The target is a hemerythrin HHE cation binding domain-containing protein from Bacteroidota.

Here is its sequence: MTPKPLKRHKALQPLSREHHHGLLLSWKIRSGFSKNIEIERIKQYADWFFENHLIPHFALEETHIFTILPSDNELVKRALAEHRRLKRLFTNDEDAAKNLHKIEEELEQHIRFEERTLFPEIQKAATEEQLALIAEIHHEEGFVDNVKDEFWR

And here is our starting minibinder: SELAIKNFRRQMEAFADLAMQELGNITEEEAEEFVERATEAFKALLSGEVKDAKELAEAIIKAAGDNKDLADYFRELVLNPDGKPKRWLEQFL

Co-folded model of the target and the binder:
């Protein structure tokens, strides 16, 4: 008998919805490789996404979400390590093609970890006061994609 | 092609997984049925029966069946508030 999943609290839903854009990045990168798109074009989009979407997303999680659990919590330590790993992959220019392949796999895996494992534990541990603060700090904003070079089309 | 269908299915599986985590009342079986029906909609796009991004978006929403929460979730994912298809969906055309 499969246990009923815990419904995502409204305070956390904007973060979960932002994960859609990360999944789309992974798909855009895969599409670029399948179409033999020049690596620099794929990297330029990935850099834009990293700077304009992913860095702010990670910062909010690290400051207001992960801190709901104790700093020695194993899931929090894993999440922080995966953030550092992803940041290295985006910022290391020495083997862009290799790093882009790893980004498309590892970002998807990280999102799955957060959604299936980490966020449920954070939600269980959070007080109503903490959830109310998160809701005040973060609202889902419309994603404005970079359409200067839609190589995936 | 078989690769295009496989990639589309992979994307729908990922989105359905997020829907399951957010909604809390979607069974694994319901998610699998959604993915199967959405993949059939993509095959209909490849055959020409589904003509554009708006028809594909409508077919994806219909793939949720009678589960209103799942349909609402995907409506928001594939359509803008004004009812026009989201830009990312056009990449399948």
């Amino acid at each position: 008998m499969t246990p009923k999943p815990l419904k995502r609290h409204k305070a956390l839903q904007p973060l979960s919805r932002e994960h859609h854009h990360g999944l789309l990045l992974s798909w855009k990168i895969r599409s670029g490789f399948s179409k033999n798109i020049e690596i620099e074009r794929i990297k330029q989009y990935a850099d834009w996404f990293f700077e304009n979407h992913l860095i702010p997303h990670f910062a909010l999680e690290e400051t207001h979400i992960f801190t709901i659990l104790p700093s020695d919590n194993e899931l929090v330590k894993r999440a922080l390590a995966e953030h550092r790993r992803l940041k290295r992959l985006f910022t290391n220019d020495e083997d862009a093609a290799k790093n882009l392949h790893k980004i498309e796999e590892e970002l998807e895996q990280h999102i799955r970890f957060e959604e299936r494992t980490l966020f449920p534990e954070i939600q269980k541990a959070a007080t109503e006061e903490q959830l109310a603060l998160i809701a005040e700090i973060h609202h889902e904003e419309g994603f404005v994609d970079n359409v200067k070079d839609e190589f995936w089309r | 092609s078989e690769l295009a269908i496989k990639n589309f299915r992979r994307q729908m599986e990922a989105f359905a997984d997020l829907a399951m985590q957010e909604l809390g009342n979607i069974t694994e079986e319901e998610a699998e049925e959604f993915v199967e029906r959405a993949t059939e909609a993509f095959k209909a796009l490849l055959s020409g029966e589904v003509k554009d991004a708006k028809e594909l978006a409508e077919a994806i929403i219909k793939a949720a069946g009678d589960n209103k929460d799942l349909a609402d979730y995907f409506r928001e994912l594939v359509l803008n508030p004004d009812g026009k298809p989201k830009r990312w969906l056009e990449q399948f055309l």

Every structure and every effect on binding that follows comes from computation, not from an experiment.

## Q11L

We begin in the binder's first helix, where predicted affinity for the target after Q11L is improved. The glutamine rests against target W27 alone, while leucine keeps that contact and also reaches target L23 and L24. Those side chains form a hydrophobic patch, which probably suits leucine better than a polar amide. Elsewhere, binder R10 gains a salt bridge to target E105, and binder E90 loses one to target R153. We carry Q11L forward as the running best.

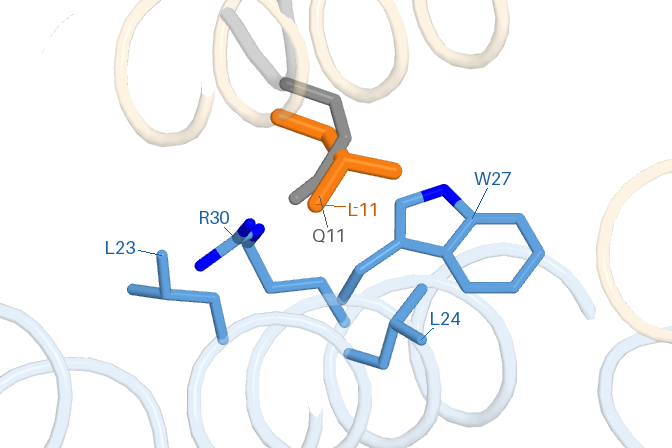
Here is Q11L, with the old side chain in gray, the new one in orange, and target L23, L24, W27 and R30 in blue. These views use one predicted model apiece and draw its polar contacts as dashes; only those that persist from model to model count as bonds in the text.

## A44K

Scoring A44K, in the binder's second helix, suggests essentially unchanged binding to the target. Neither alanine nor lysine makes a lasting contact across the interface, so the added positive charge presumably has nothing to act on. We keep the alanine.

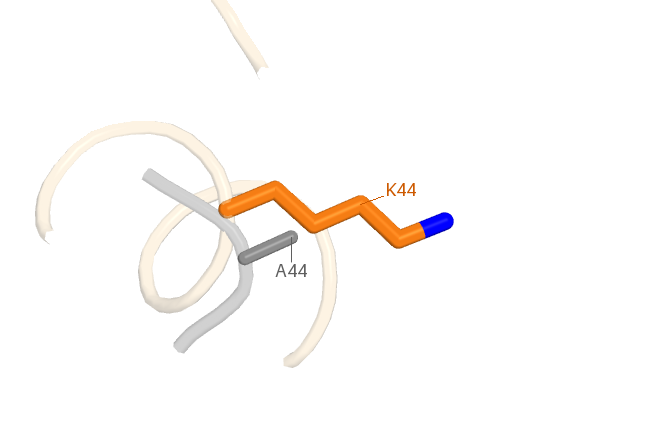
This is A44K, with no target residue near enough to draw.

## L3Q

The L3Q change, near the start of the first helix, seems to do little to predicted binding. Leucine lies against target S34, whereas glutamine only grazes it, and binder N7 now hydrogen bonds to that serine. One modest contact may simply be replacing another. The running best stays as it is.

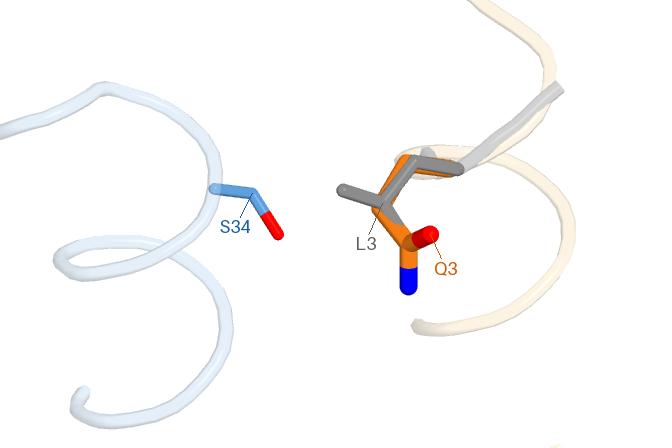
Here we see L3Q beside target S34.

## E90Q/Q91I/F92S

E90Q/Q91I/F92S, in the binder's C-terminal loop, strengthens predicted binding to the target. Position 90, previously without a stable contact, gains a backbone hydrogen bond to target R153. Position 91 gives up a hydrogen bond to target E150 and packing against W152 and R153, and its isoleucine settles on target W27. Binder F92 had been touching that same tryptophan, but the serine hardly reaches the target.

So a branched hydrophobic side chain appears to take over at the indole ring, though we can't credit any single substitution. All three join Q11L in the running best.

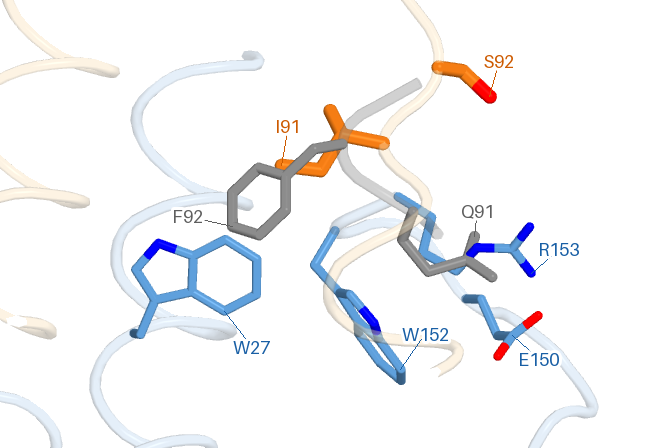
Q91I and F92S appear with target W27, E150, W152 and R153.

## N7Q/F15Y/L23V

As for N7Q/F15Y/L23V, the binder is predicted to end up binding about as well as before. In the first helix, Q7 adds a hydrogen bond to target R30. Binder Y15 still lies against target H20 and L23, trading contact with L24 for a hydrogen bond to the H20 backbone. In the following loop, binder V23 loses the leucine's contact with target K4. Gains and losses may cancel, with the aromatic ring at 15 preserving much of the packing. We adopt none of these.

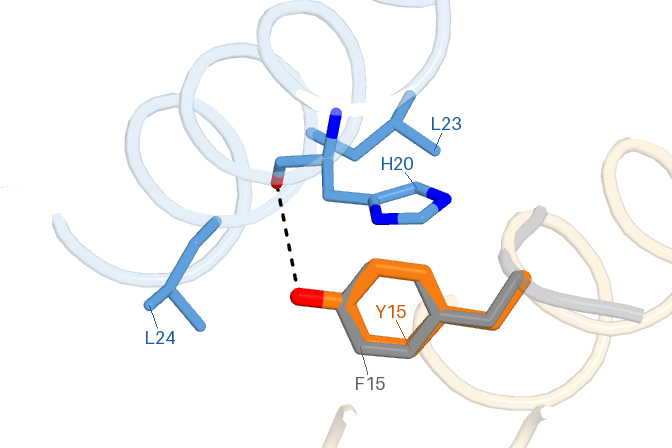
This view shows F15Y with target H20, L23 and L24.

## R87W/W88G/I91Y

Consider R87W/W88G/I91Y, in the C-terminal loop, which worsens predicted binding. Binder R87 had a salt bridge to target E150 and a backbone hydrogen bond to R153. Tryptophan abandons both and lies against target H21, L24 and F143. Glycine at 88 removes the ring that covered target L24 and W27, while binder Y91 keeps contact with W27 and reaches target K35. The new aromatic contacts apparently fail to repay the losses, and glycine may also loosen the loop. We set this variant aside.

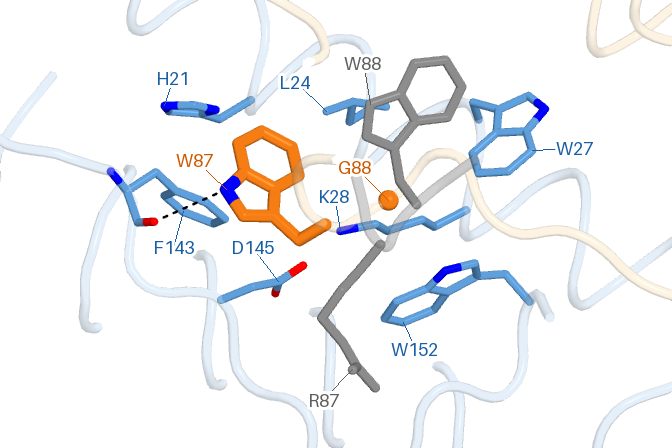
R87W and W88G are shown among target H21, L24, W27, K28, F143, D145 and W152.

## G24L

Computed affinity for the target after G24L is about the same. This position, in the loop after the binder's first helix, makes a main-chain hydrogen bond with target P5 either way. Leucine adds packing against target P5, L6 and K7, but binder N25 loses contact with P5, and binder E22 with target Q13. Those losses may offset the extra packing, and the glycine stays.

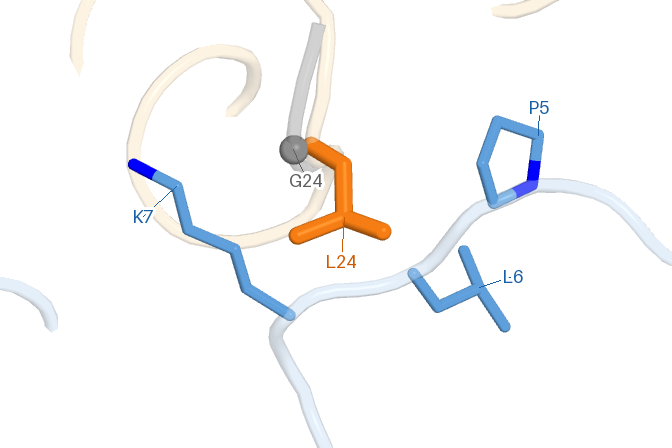
Here is G24L alongside target P5, L6 and K7.

## L23D

Scoring L23D, in that same binder loop, suggests no real change in binding. The leucine touches target K4, and you might expect an aspartate to pair with that lysine. In the model, though, it finds no stable partner. The leucine's contact therefore looks dispensable, which fits the earlier variant with valine here. The running best is unchanged.

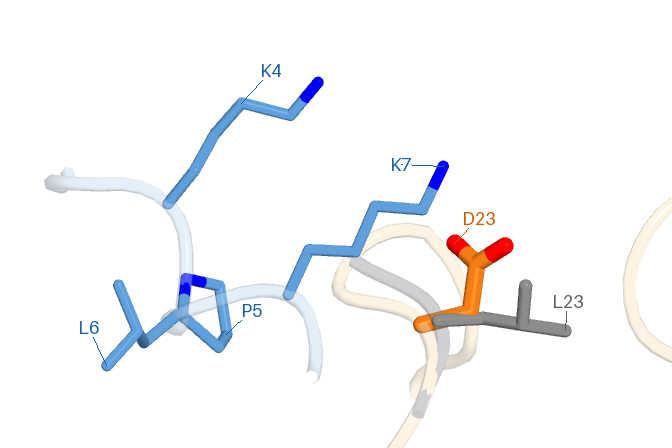
Binder substitution L23D is drawn with target K4, P5, L6 and K7.

## R10E

The R10E change, a charge reversal in the first helix, seems to make little difference to predicted binding. Arginine forms salt bridges with target E105 and E108 but sits close to the like charge of target R30. Glutamate gives up those bridges and pairs with R30 instead. The target offers both charges here, which may be why either sign is accommodated. We stay with arginine.

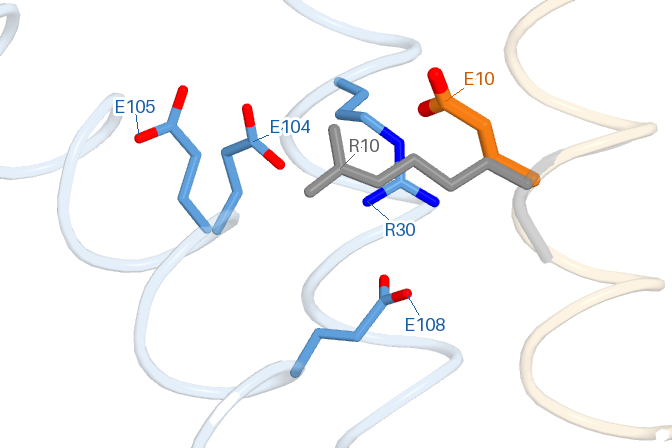
Here we see R10E with target R30, E104, E105 and E108.

## L3Q/D17E/E22M

L3Q/D17E/E22M, spread along the first helix, leaves modelled binding roughly unchanged. Binder Q3 again only brushes target S34. Binder E17 keeps the salt bridge to target R116 but loses the one to R112. Methionine at 22 can't form a salt bridge with target R17, yet it retains the main-chain hydrogen bond to target R8 and lies against R8, Q13 and S16. That packing may compensate, or the lost charge pairs may contribute little. Nothing is carried forward.

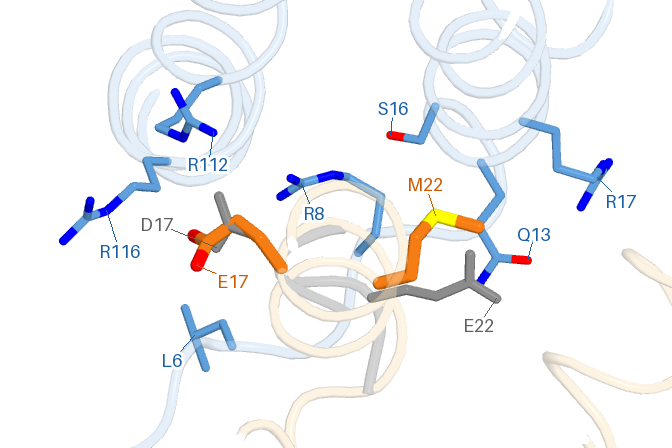
E22M and D17E appear with target L6, R8, Q13, S16, R17, R112 and R116.

## I91M

As for I91M, the binder is expected to bind about as well as before. Both side chains reach from the C-terminal loop to rest on target W27. This suggests that the contact can use either a branched or a flexible hydrophobic group, and isoleucine remains in the running best.

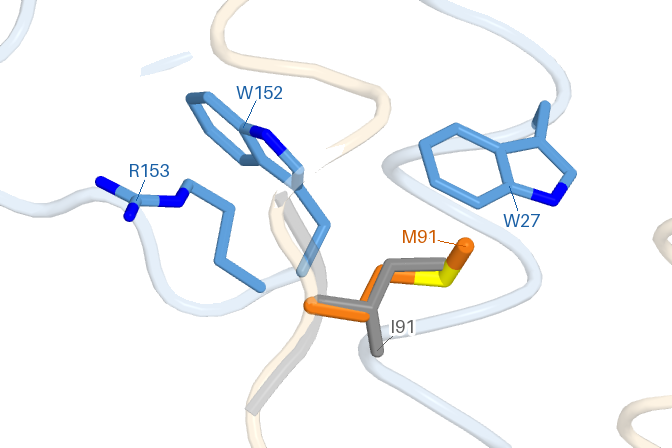
This is I91M beside target W27, W152 and R153.

## N7M/E22W/E76F

Consider N7M/E22W/E76F, which makes predicted binding far worse. The variant can't be placed reliably on the target, so we can reason only from the old contacts. Binder N7 touched target R30, while E22 in the first helix and E76 in the fourth both formed salt bridges with target R17. Removing both acids may leave that arginine without a partner, and tryptophan may be too bulky where the binder's backbone meets target K7 and R8. We can't separate these possibilities, and we keep the running best.

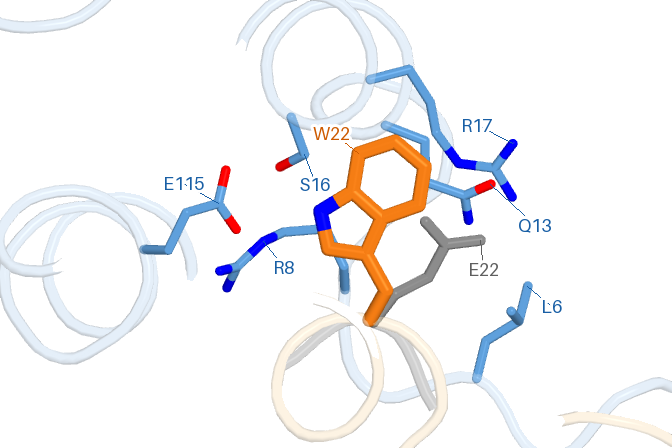
With the variant laid onto the earlier design's pose, E22W is shown near target L6, R8, Q13, S16, R17 and E115.

## F15N/R87D/W88L

Predicted affinity for the target after F15N/R87D/W88L is sharply reduced. In the first helix, N15 hydrogen bonds to target H20 but loses the phenylalanine's packing against target L23 and L24. In the C-terminal loop, D87 pairs with target R153 in place of the arginine's bridge to E150, and L88 fails to hold the tryptophan's contacts with target L24 and W27. Taking both aromatic rings off the hydrophobic patch is a plausible cause, although neither change is tested alone. We leave this variant behind.

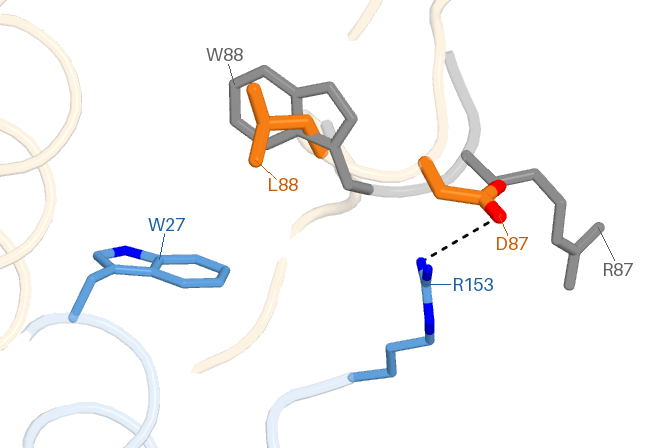
R87D and W88L are shown with target W27 and R153, the old binder laid onto the new pose.

## R10K/F15S/L18H

Scoring R10K/F15S/L18H, all in the first helix, suggests much poorer binding to the target. Binder K10 loses the salt bridges to target E105 and E108 while staying near the positive R30. Serine at 15 gives up nearly all the ring's packing. Histidine at 18 gains a hydrogen bond to the backbone of target S16 but loses the leucine's contacts with target H19 and I111. Since R10E lost the same bridges without a clear cost, the missing hydrophobic packing is the likelier explanation. We keep none of these substitutions.

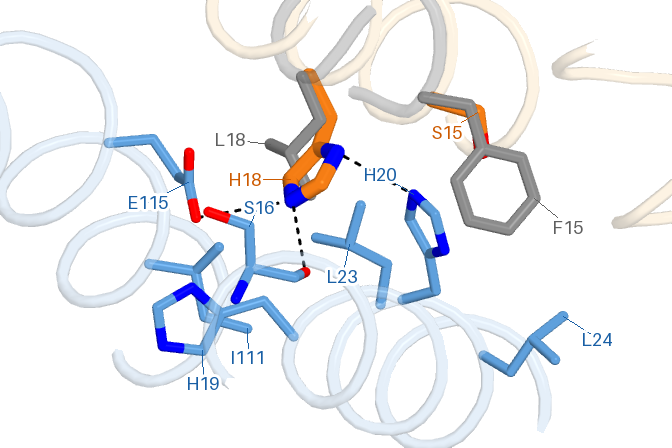
Here are L18H and F15S among target S16, H19, H20, L23, L24, I111 and E115.

## L3Q/N7D/E76G

The L3Q/N7D/E76G change seems to leave computed binding about where it was. In the first helix, Q3 largely lets go of target S34, while D7 hydrogen bonds to it and stays against target R30. In the fourth helix, glycine at 76 removes a salt bridge to target R17. So we have now seen either binder E22 or E76 replaced without a clear cost, perhaps because the other acid remains. The running best stands.

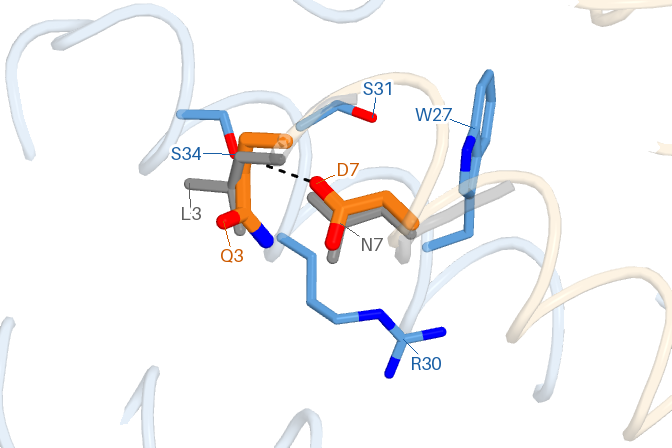
N7D and L3Q are drawn with target W27, R30, S31 and S34.

## F8Y

F8Y leaves predicted binding to the target essentially unchanged. This first-helix position only skims target W27, with or without the added hydroxyl. It probably lies too far toward the edge of the interface for such a small change to matter, and we keep phenylalanine.

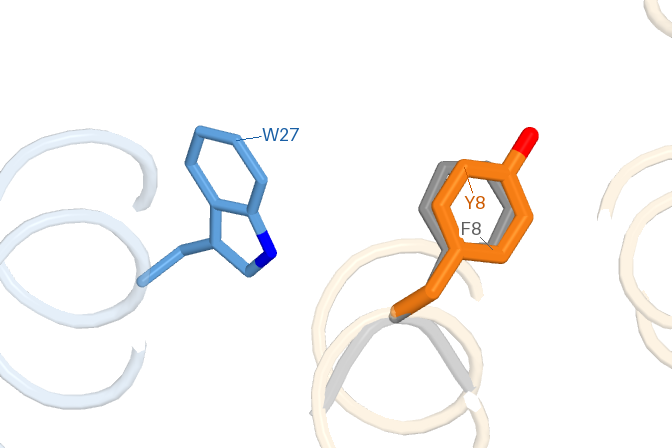
This view shows F8Y and target W27.

## L77R

As for L77R, in the fourth helix, the binder ends up with about the same modelled affinity. Arginine preserves the leucine's contact with target H20, plausibly through its long aliphatic stem, but brings a positive charge near target R17. Other contacts shift in both directions, and they don't clearly explain why that charge is tolerated. Leucine stays.

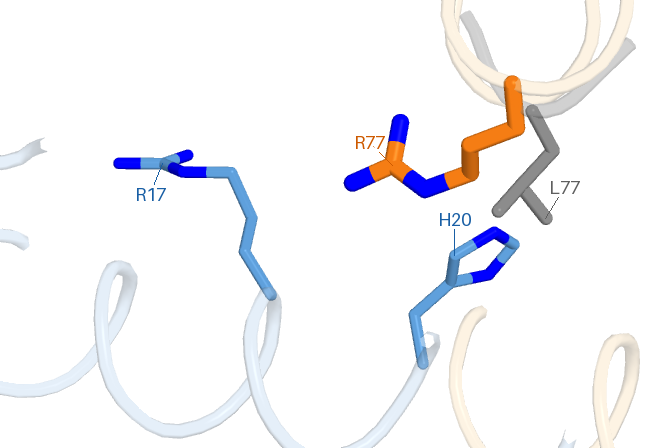
Here is L77R next to target R17 and H20.

## E76D/Q90Y/S92Y

Consider E76D/Q90Y/S92Y, which tends to leave predicted binding alone. In the fourth helix, the shorter D76 still reaches target R17. In the C-terminal loop, Y90 keeps the backbone hydrogen bond to target R153, and Y92 adds packing against that arginine. Meanwhile, binder E22 and G24 lose main-chain hydrogen bonds to target K7 and P5, which may offset the gain. We don't adopt this variant.

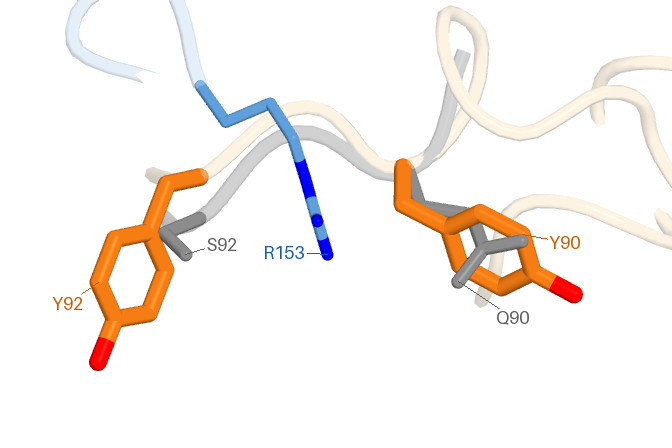
S92Y and Q90Y appear beside target R153.

## What the predictions favor

Our overall best is Q11L/E90Q/Q91I/F92S, which has a confidently modelled interface and is predicted to bind far better than the starting design.

Here is its sequence: SELAIKNFRRLMEAFADLAMQELGNITEEEAEEFVERATEAFKALLSGEVKDAKELAEAIIKAAGDNKDLADYFRELVLNPDGKPKRWLQISL

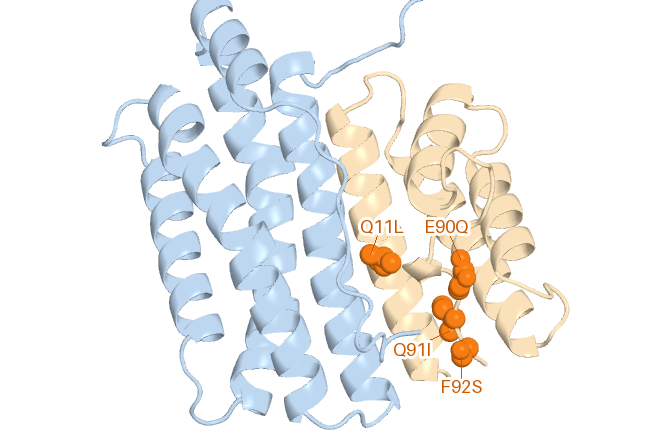
This is the whole final complex, with the target in pale blue, the binder in pale orange, and side chains that differ from the start as orange spheres.

So what does this target want? Above all, the predictions favor hydrophobic cover for the helical face bearing target H20, L23, L24 and W27. The binder supplies it through L11, A14, F15 and L18 in its first helix, and W88 and I91 in its C-terminal loop. Leucine at 11 is the only gain isolated to one substitution. Position 15 appears to want an aromatic ring, phenylalanine or tyrosine, while 91 accepts isoleucine or methionine.

Around that patch, the favored design pairs binder D17 with target R112 and R116, binder R87 with target E150, and binder E22 and E76 with target R17, where keeping at least one acid looks prudent. Backbone hydrogen bonds from binder positions 22, 24 and 90 hold the target's terminal loops and don't seem to demand one particular side chain. Binder position 10 accepts either arginine or glutamate, and the substitutions tried alone at 3, 8, 23, 44 and 77 make little predicted difference.

What the predictions disfavor, always in combined changes, is putting small polar residues at binder position 15, replacing R87 and W88 together, or swapping both acids near target R17 for bulky aromatics. They favor keeping the hydrophobic patch covered, with complementary charges around its rim.